Mutational analysis of a nanobody designed against a DUF2116 family protein

The target was a DUF2116 family Zn-ribbon domain-containing protein from Hymenobacteraceae.

Target sequence: METKGKHCGHCGEPLAGRADKKFCSDQCRARSGNQRKLQDRGERAMRDINLVLRRNRQILQRFSPEGKTTLRREALSLAGFDFRYLTHLYRTQKGNTYHFCYDYGYLLLPEEKVLIVNHQAYMER

Starting nanobody (numbered sequentially, not by an antibody scheme): QVQLQESGGGLVQPGGSLRLSCAASGTSISDSLMGWYRQAPGKERELVASIFFFGSIKYAESVEGRFTISRDNVKNTLYLQMNSLKPEDTAMYYCRDWVTESWGQGTQVTVSS

This is the structural model for those sequences.
Amino acid sequence: METKGKHCGHCGEPLAGRADKKFCSDQCRARSGNQRKLQDRGERAMRDINLVLRRNRQILQRFSPEGKTTLRREALSLAGFDFRYLTHLYRTQKGNTYHFCYDYGYLLLPEEKVLIVNHQAYMER
Amino acid sequence: QVQLQESGGGLVQPGGSLRLSCAASGTSISDSLMGWYRQAPGKERELVASIFFFGSIKYAESVEGRFTISRDNVKNTLYLQMNSLKPEDTAMYYCRDWVTESWGQGTQVTVSS
Repeated sequence: METKGKHCGHCGEPLAGRADKKFCSDQCRARSGNQRKLQDRGERAMRDINLVLRRNRQILQRFSPEGKTTLRREALSLAGFDFRYLTHLYRTQKGNTYHFCYDYGYLLLPEEKVLIVNHQAYMER
Repeated sequence: QVQLQESGGGLVQPGGSLRLSCAASGTSISDSLMGWYRQAPGKERELVASIFFFGSIKYAESVEGRFTISRDNVKNTLYLQMNSLKPEDTAMYYCRDWVTESWGQGTQVTVSS
């Protein structure tokens, strides 16, 4: 059964011919497939990054139950922290940069140490 | 004051077993990243095993499958069960608390060939 108003699944141009035709050309078919692959890859990346960020936050929170804790950077690595992933930075007027995973973060210190902090109201100014 | 005291080292034949203990005071090991390091003569201190909350346990490749790290929160004591010991395991073994940056004095393990 031929349907009126059928359109190419990629470029949107009207289709003529068989009722089961979905693309106006092999080129449009390939382009549609490539776009879907890019979309699927993007969705997987977002999920994977969020899992890492959640784990990073849990690690920081566990080390810093009372708000501030100084540790060797190696301790975070051994706990499974992934330094490649963060949600945002907070830069102070003195030039210190805090790296956050949601509401917990760290500041790099000399001698391969870190200061773990939780989000404070003054950091929103 | 945090103190870590290792015990359980000694002389053992290859293939034997030892259990090391690290009694902690002045801190709770259940809330910390704890570990065992070792240092053989002429070599640098190396990580053997670590244990953290959420079951994060890590082993050096050279001991995986033979050593087991564990802890007893009631006794506030960290353990290292060492099975199938080899001459290459001969070293001074140290307990480490990463939160307090504390080390123990060490306990000697000697595996005779």

All structures and effects were predicted by computation, and none was measured in a laboratory.

After F52L and S56G, the nanobody was predicted to bind more loosely than the starting design, which remained the parent sequence. Binder F52, in CDR2, had rested against target I59, R62, F63 and A79, while binder S56 hydrogen-bonded to target R55. Leucine offers less surface than phenylalanine and glycine has no hydroxyl, so either loss may have mattered, but the variant could not be placed reliably on the target.

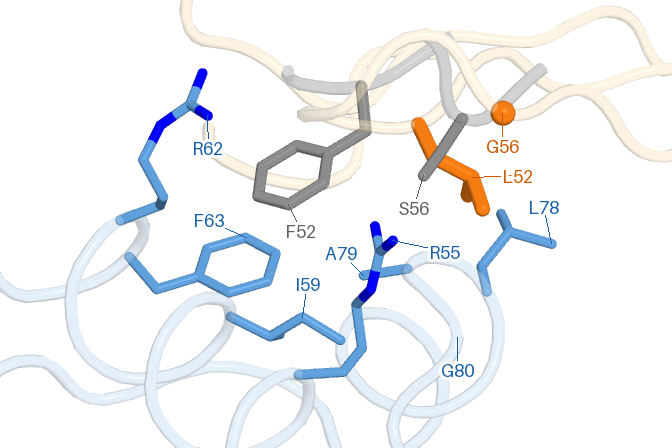
F52L and S56G near target R55, I59, R62 and F63, with old side chains gray, new ones orange and target residues blue. Throughout, dashed lines are the polar contacts of just the one model drawn; the description keeps to bonds found in a majority of the models.

L33I, F53I and E101D yielded a binder expected to grip less firmly than the parent sequence. Binder L33 had touched target F63, A75 and L78, binder F53 had leaned on target R62, and binder E101 had formed a salt bridge with target R72. Hydrophobicity and charge were preserved, suggesting a problem of shape or reach, although the new contacts were uncertain.

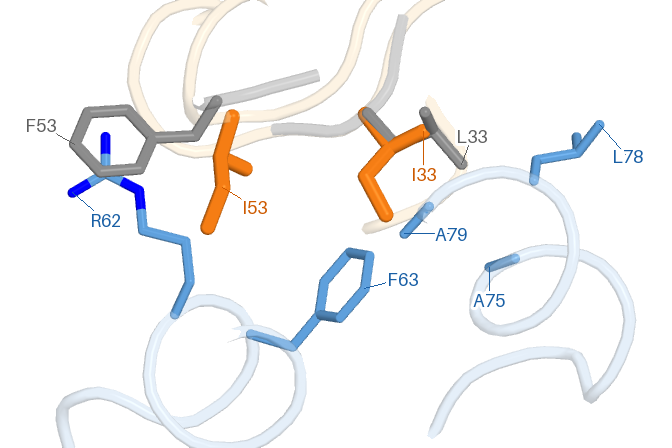
L33I and F53I laid onto the earlier pose, beside target R62, F63, A75 and L78.

With L33F, W98Y and V99W, modelled affinity was lowered. Binder L33 and V99 had both met target F63, and binder W98 had covered target E74 and L78. Two larger aromatics may have crowded F63, but no dependable pose was available to confirm this.

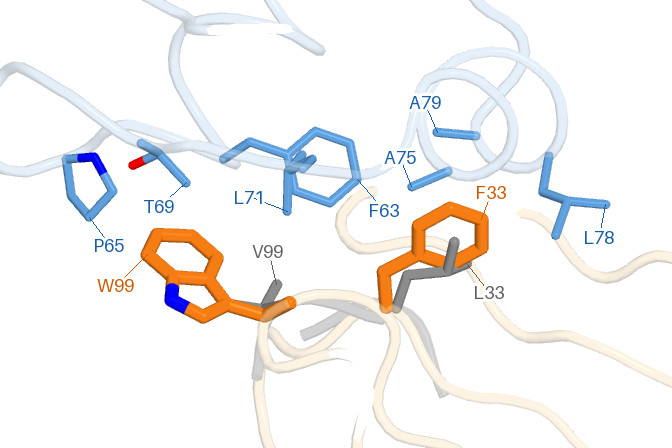
V99W and L33F laid onto the earlier pose, near target F63, L71 and L78.

The K58L, W98K variant was predicted to bind less tightly than the parent sequence. Both original side chains had lain against target L78. Lysine at binder position 98 could in principle pair with target E74, but the binding mode was unresolved and gave no evidence of such compensation.

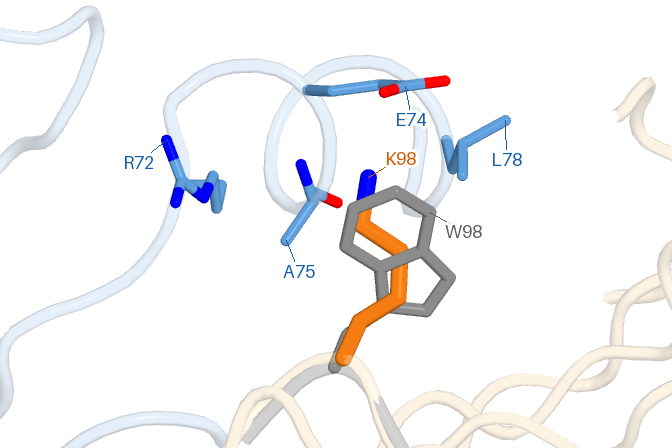
W98K laid onto the earlier pose, near target R72, E74, A75 and L78.

The F53Y, R96K, E101D form performed about on a par with the parent sequence in the prediction and was not retained. Binder Y53 still leaned on target R62, and the shorter binder D101 kept the salt bridge to target R72. Binder K96 no longer held a positive charge near that arginine, and binder F54 gained contact with target I59, without a net benefit.

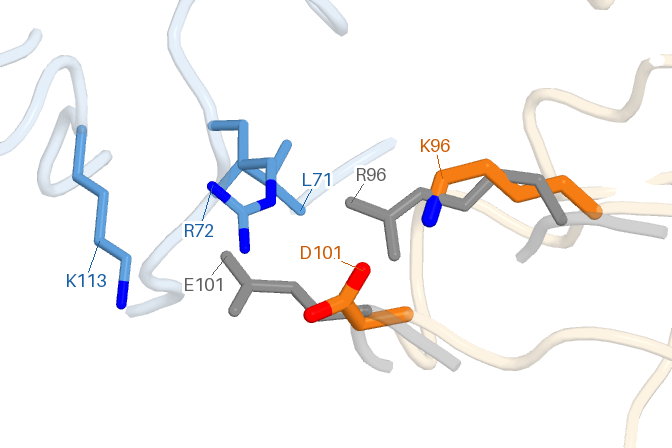
E101D and R96K near target L71, R72 and K113.

Predicted affinity for the F54I, S56Y, E101Q variant went down. Binder F54 had only grazed target Q58, whereas binder S56 and E101 had made polar contacts with target R55 and R72, respectively. Neutral glutamine cannot form a salt bridge and tyrosine is far bulkier than serine, but an uncertain pose left the cause open.

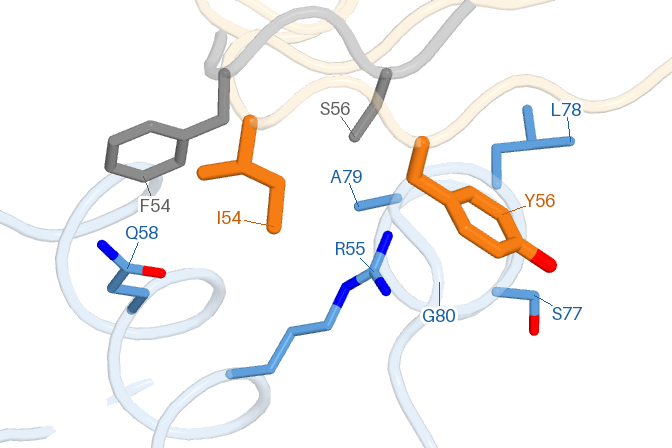
S56Y and F54I near target R55, Q58 and A79.

After F52I and W98L, the nanobody was expected to bind more loosely. Aliphatic side chains replaced the rings that had contacted the patches around target F63 and L78. Reduced coverage was a possible explanation, though the new arrangement could not be established.

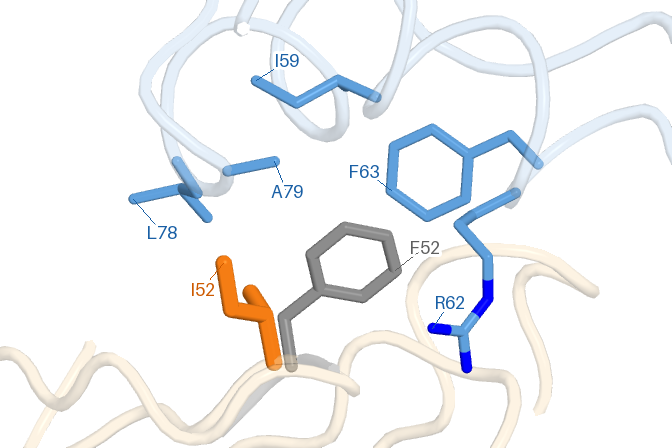
F52I near target I59, R62, F63 and A79.

L33V and S56D gave a binder with a weaker predicted grip than the parent sequence. Valine shortened the side chain facing target F63, A75 and L78. Aspartate might have attracted target R55, the former partner of binder S56, but no trustworthy complex emerged to support this.

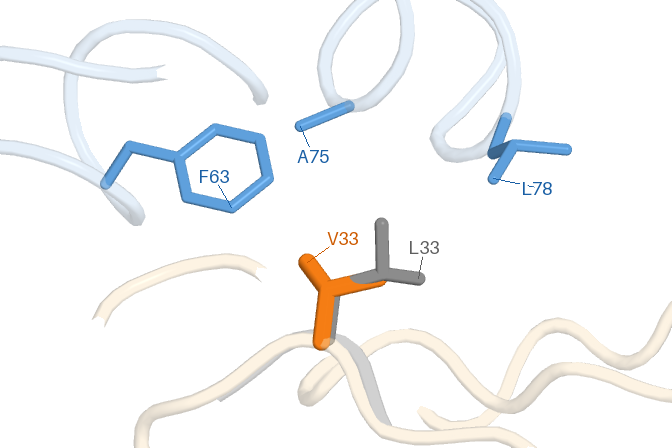
L33V laid onto the earlier pose, beside target F63, A75 and L78.

For L33D, F52L and E101F together, computed affinity was lowered. The mutations put a charge where binder L33 had met hydrophobic target residues, removed the ring beside target I59 and F63, and eliminated the acid paired with target R72. Any of these could have contributed, and the binder's placement was unclear.

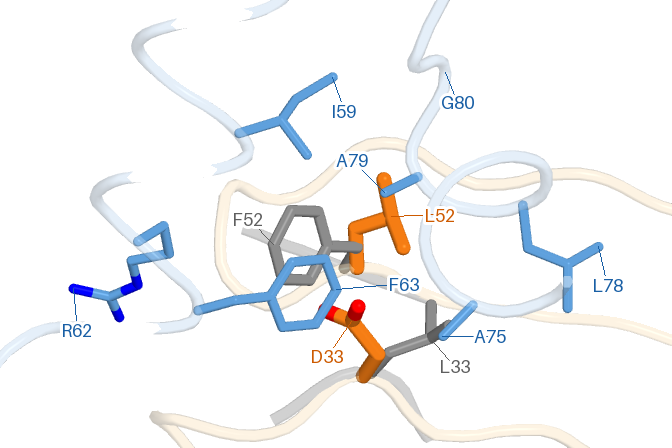
F52L and L33D laid onto the earlier pose, near target I59, F63, A75 and L78.

The S30D, F52L, R96K variant was modelled as binding less tightly than the parent sequence. Binder S30 had made a backbone hydrogen bond with target R62, and binder R96 had sat near target R72; the new contacts could not be assigned. Every variant containing F52L had fared worse, consistent with leucine fitting the site around target F63 poorly, but that mutation was never tested alone.

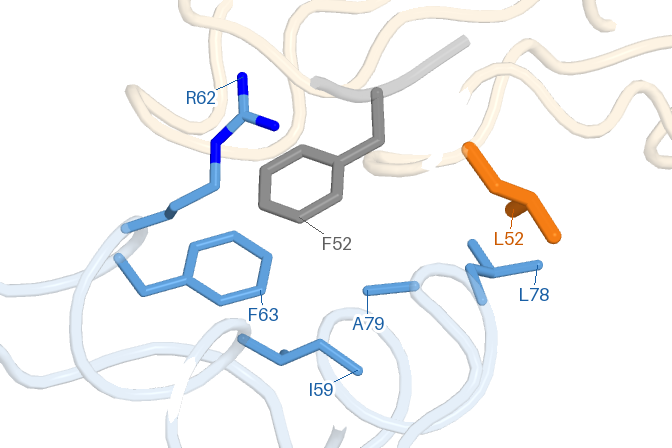
F52L near target I59, R62, F63 and A79.

The S56T, R96K, W98A form was predicted to perform better and became the parent sequence. Binder position 56 exchanged its hydrogen bond to target R55 for packing against target A79, while binder K96 stayed near the like charge of target R72. Binder A98 gave up the tryptophan's contacts and only brushed target L71 and A75. Elsewhere, binder L33, S50 and E101 gained packing against target A79, L78 and R72, respectively. Removing a bulky CDR3 ring may have let the surfaces settle closer, although the mutations were not separated.

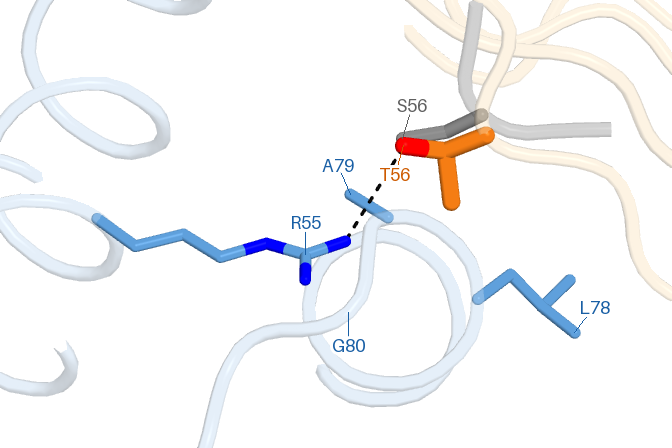
S56T near target R55, L78, A79 and G80.

S50G, F52D and K96R yielded a binder predicted to grip more firmly, and all three were carried forward. The pose shifted: binder D52 lay against target A79 and G80, while binder F53 took over the contacts with target I59 and F63 and formed a backbone-to-backbone hydrogen bond with A79. Binder R96 gained a salt bridge to target E74 despite remaining near target R72.

In exchange, binder positions 47 and 50 left target L78, binder T56 left target A79, and binder Y37 lost a hydrogen bond to target E74. A neighbouring ring filling the hydrophobic site may explain why loss of binder F52 was tolerated here, unlike in the leucine and isoleucine variants.

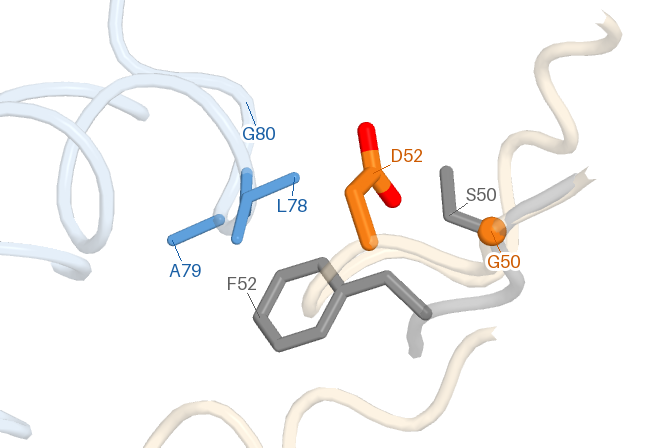
F52D and S50G near target L78, A79 and G80, with the old binder laid onto the new pose.

With D31E, L33I and I57P, modelled affinity was raised, and this variant became the parent sequence. Binder I33 kept the contacts with target F63, L78 and A79. Binder position 31 lost a backbone hydrogen bond to target R62, and position 57 had no stable contact before or after. The gains lay elsewhere: framework Y37 and L47 re-engaged target E74 and L78, and binder F53 made a backbone hydrogen bond with target R62, though binder D52 lost touch with target G80. Isoleucine branching or proline rigidity may have adjusted how the loops sat.

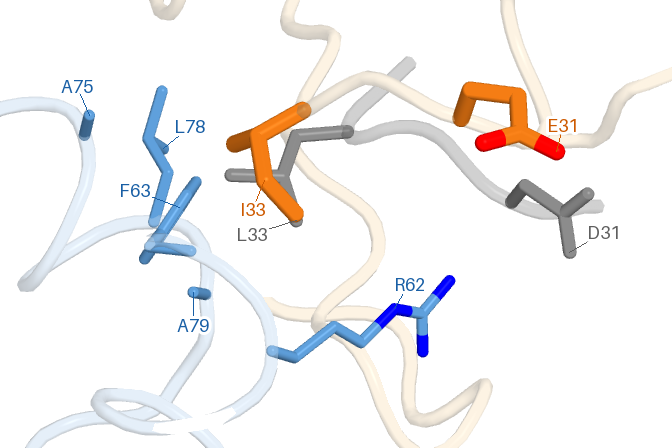
L33I and D31E near target R62, F63, L78 and A79.

The I29S, M34I variant was predicted to bind more tightly and replaced the parent sequence. Neither CDR1 position contacted the target consistently, before or after. Nearby binder E31, however, now lay against target R62 and F63 and formed a salt bridge with R62, while binder F53 lost its hydrogen bond to that arginine. This suggested an indirect effect through loop shape.

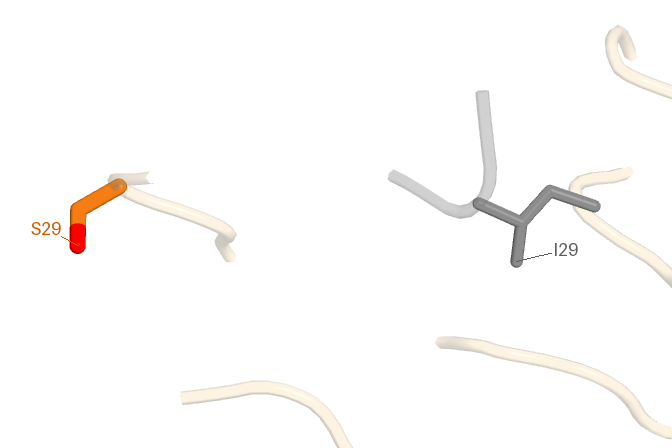
I29S with the old binder laid onto the new pose and no target residue close enough to draw.

The I33V, F53L, F54V form performed far worse than the parent sequence in the prediction. Binder L53 preserved the phenylalanine's partners, including the backbone bond to target A79. Binder V33, however, did not reach target A75 as I33 had, and binder V54 lost the ring's packing along target R55, Q58 and I59. Three smaller side chains probably left the target helices less well covered.

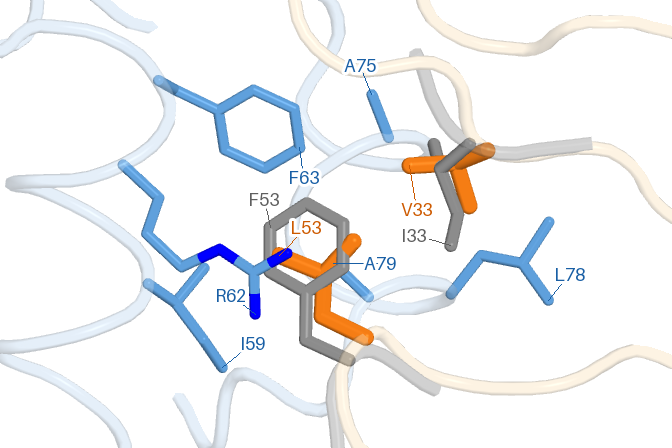
F53L and I33V near target I59, R62, F63, A75 and A79.

Predicted affinity for the I33V, D52S, F54K variant went down. Binder V33 again missed target A75, and binder S52 only skimmed target L78, A79 and G80, where aspartate had packed against the latter two. Binder K54 kept contact only with target R55, bringing together positive charges that may have repelled each other.

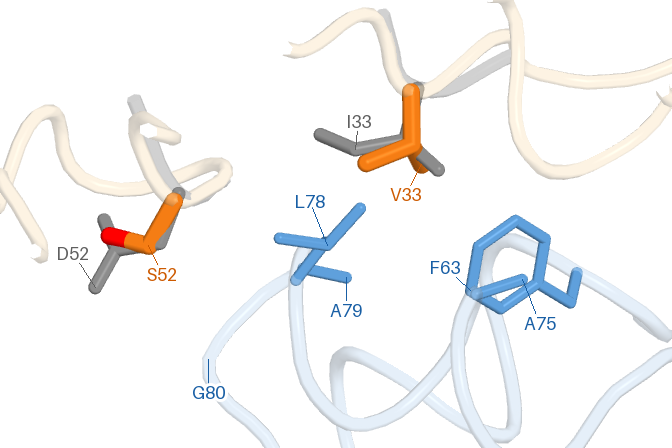
I33V and D52S near target F63, A75, A79 and G80.

After I33L, D52F and A98W, the nanobody was expected to bind far more loosely. These mutations restored starting residues at positions that now fitted against target F63, A75 and L78 to G80. The two large rings may have been incompatible with the shifted pose, but no reliable structure showed this directly.

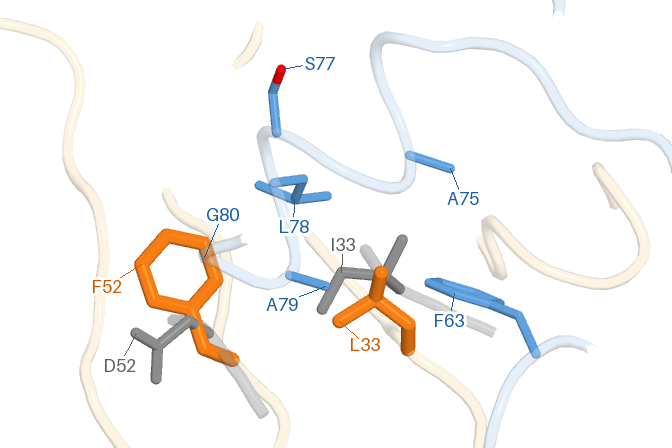
I33L and D52F near target F63, A75, L78 and A79.

The best design overall was therefore the variant that added I29S and M34I. It carried I29S, D31E, L33I, M34I, S50G, F52D, S56T, I57P and W98A, had a confidently modelled interface, and was predicted to bind far better than the starting design.

Final sequence: QVQLQESGGGLVQPGGSLRLSCAASGTSSSESIIGWYRQAPGKERELVAGIDFFGTPKYAESVEGRFTISRDNVKNTLYLQMNSLKPEDTAMYYCRDAVTESWGQGTQVTVSS

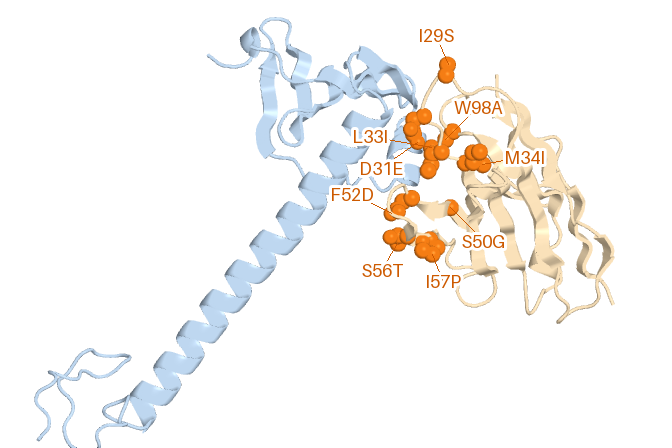
The final complex, with the target pale blue, the binder pale orange and side chains that differ from the start as orange spheres.

Overall, the predictions favored close hydrophobic coverage of the target helices. Aromatic binder F53 covered target I59, R62, F63 and A79, with a backbone bond to A79, and aromatic F54 covered target R55, Q58 and I59. Aliphatic binder I33 met target F63, A75, L78 and A79, supported by binder L47 on target L78 and binder V99 on target F63 and L71. Around this core, they favored acidic binder E31 and E101 opposite target R62 and R72, with basic R96 and hydrogen-bonding Y37 opposite target E74. Compact side chains suited binder positions 52 and 98 in the final pose. The changes to avoid, all inferred from combined mutations, were returning large rings to those two positions, shrinking binder positions 33, 53 and 54, and placing a positive charge beside target R55.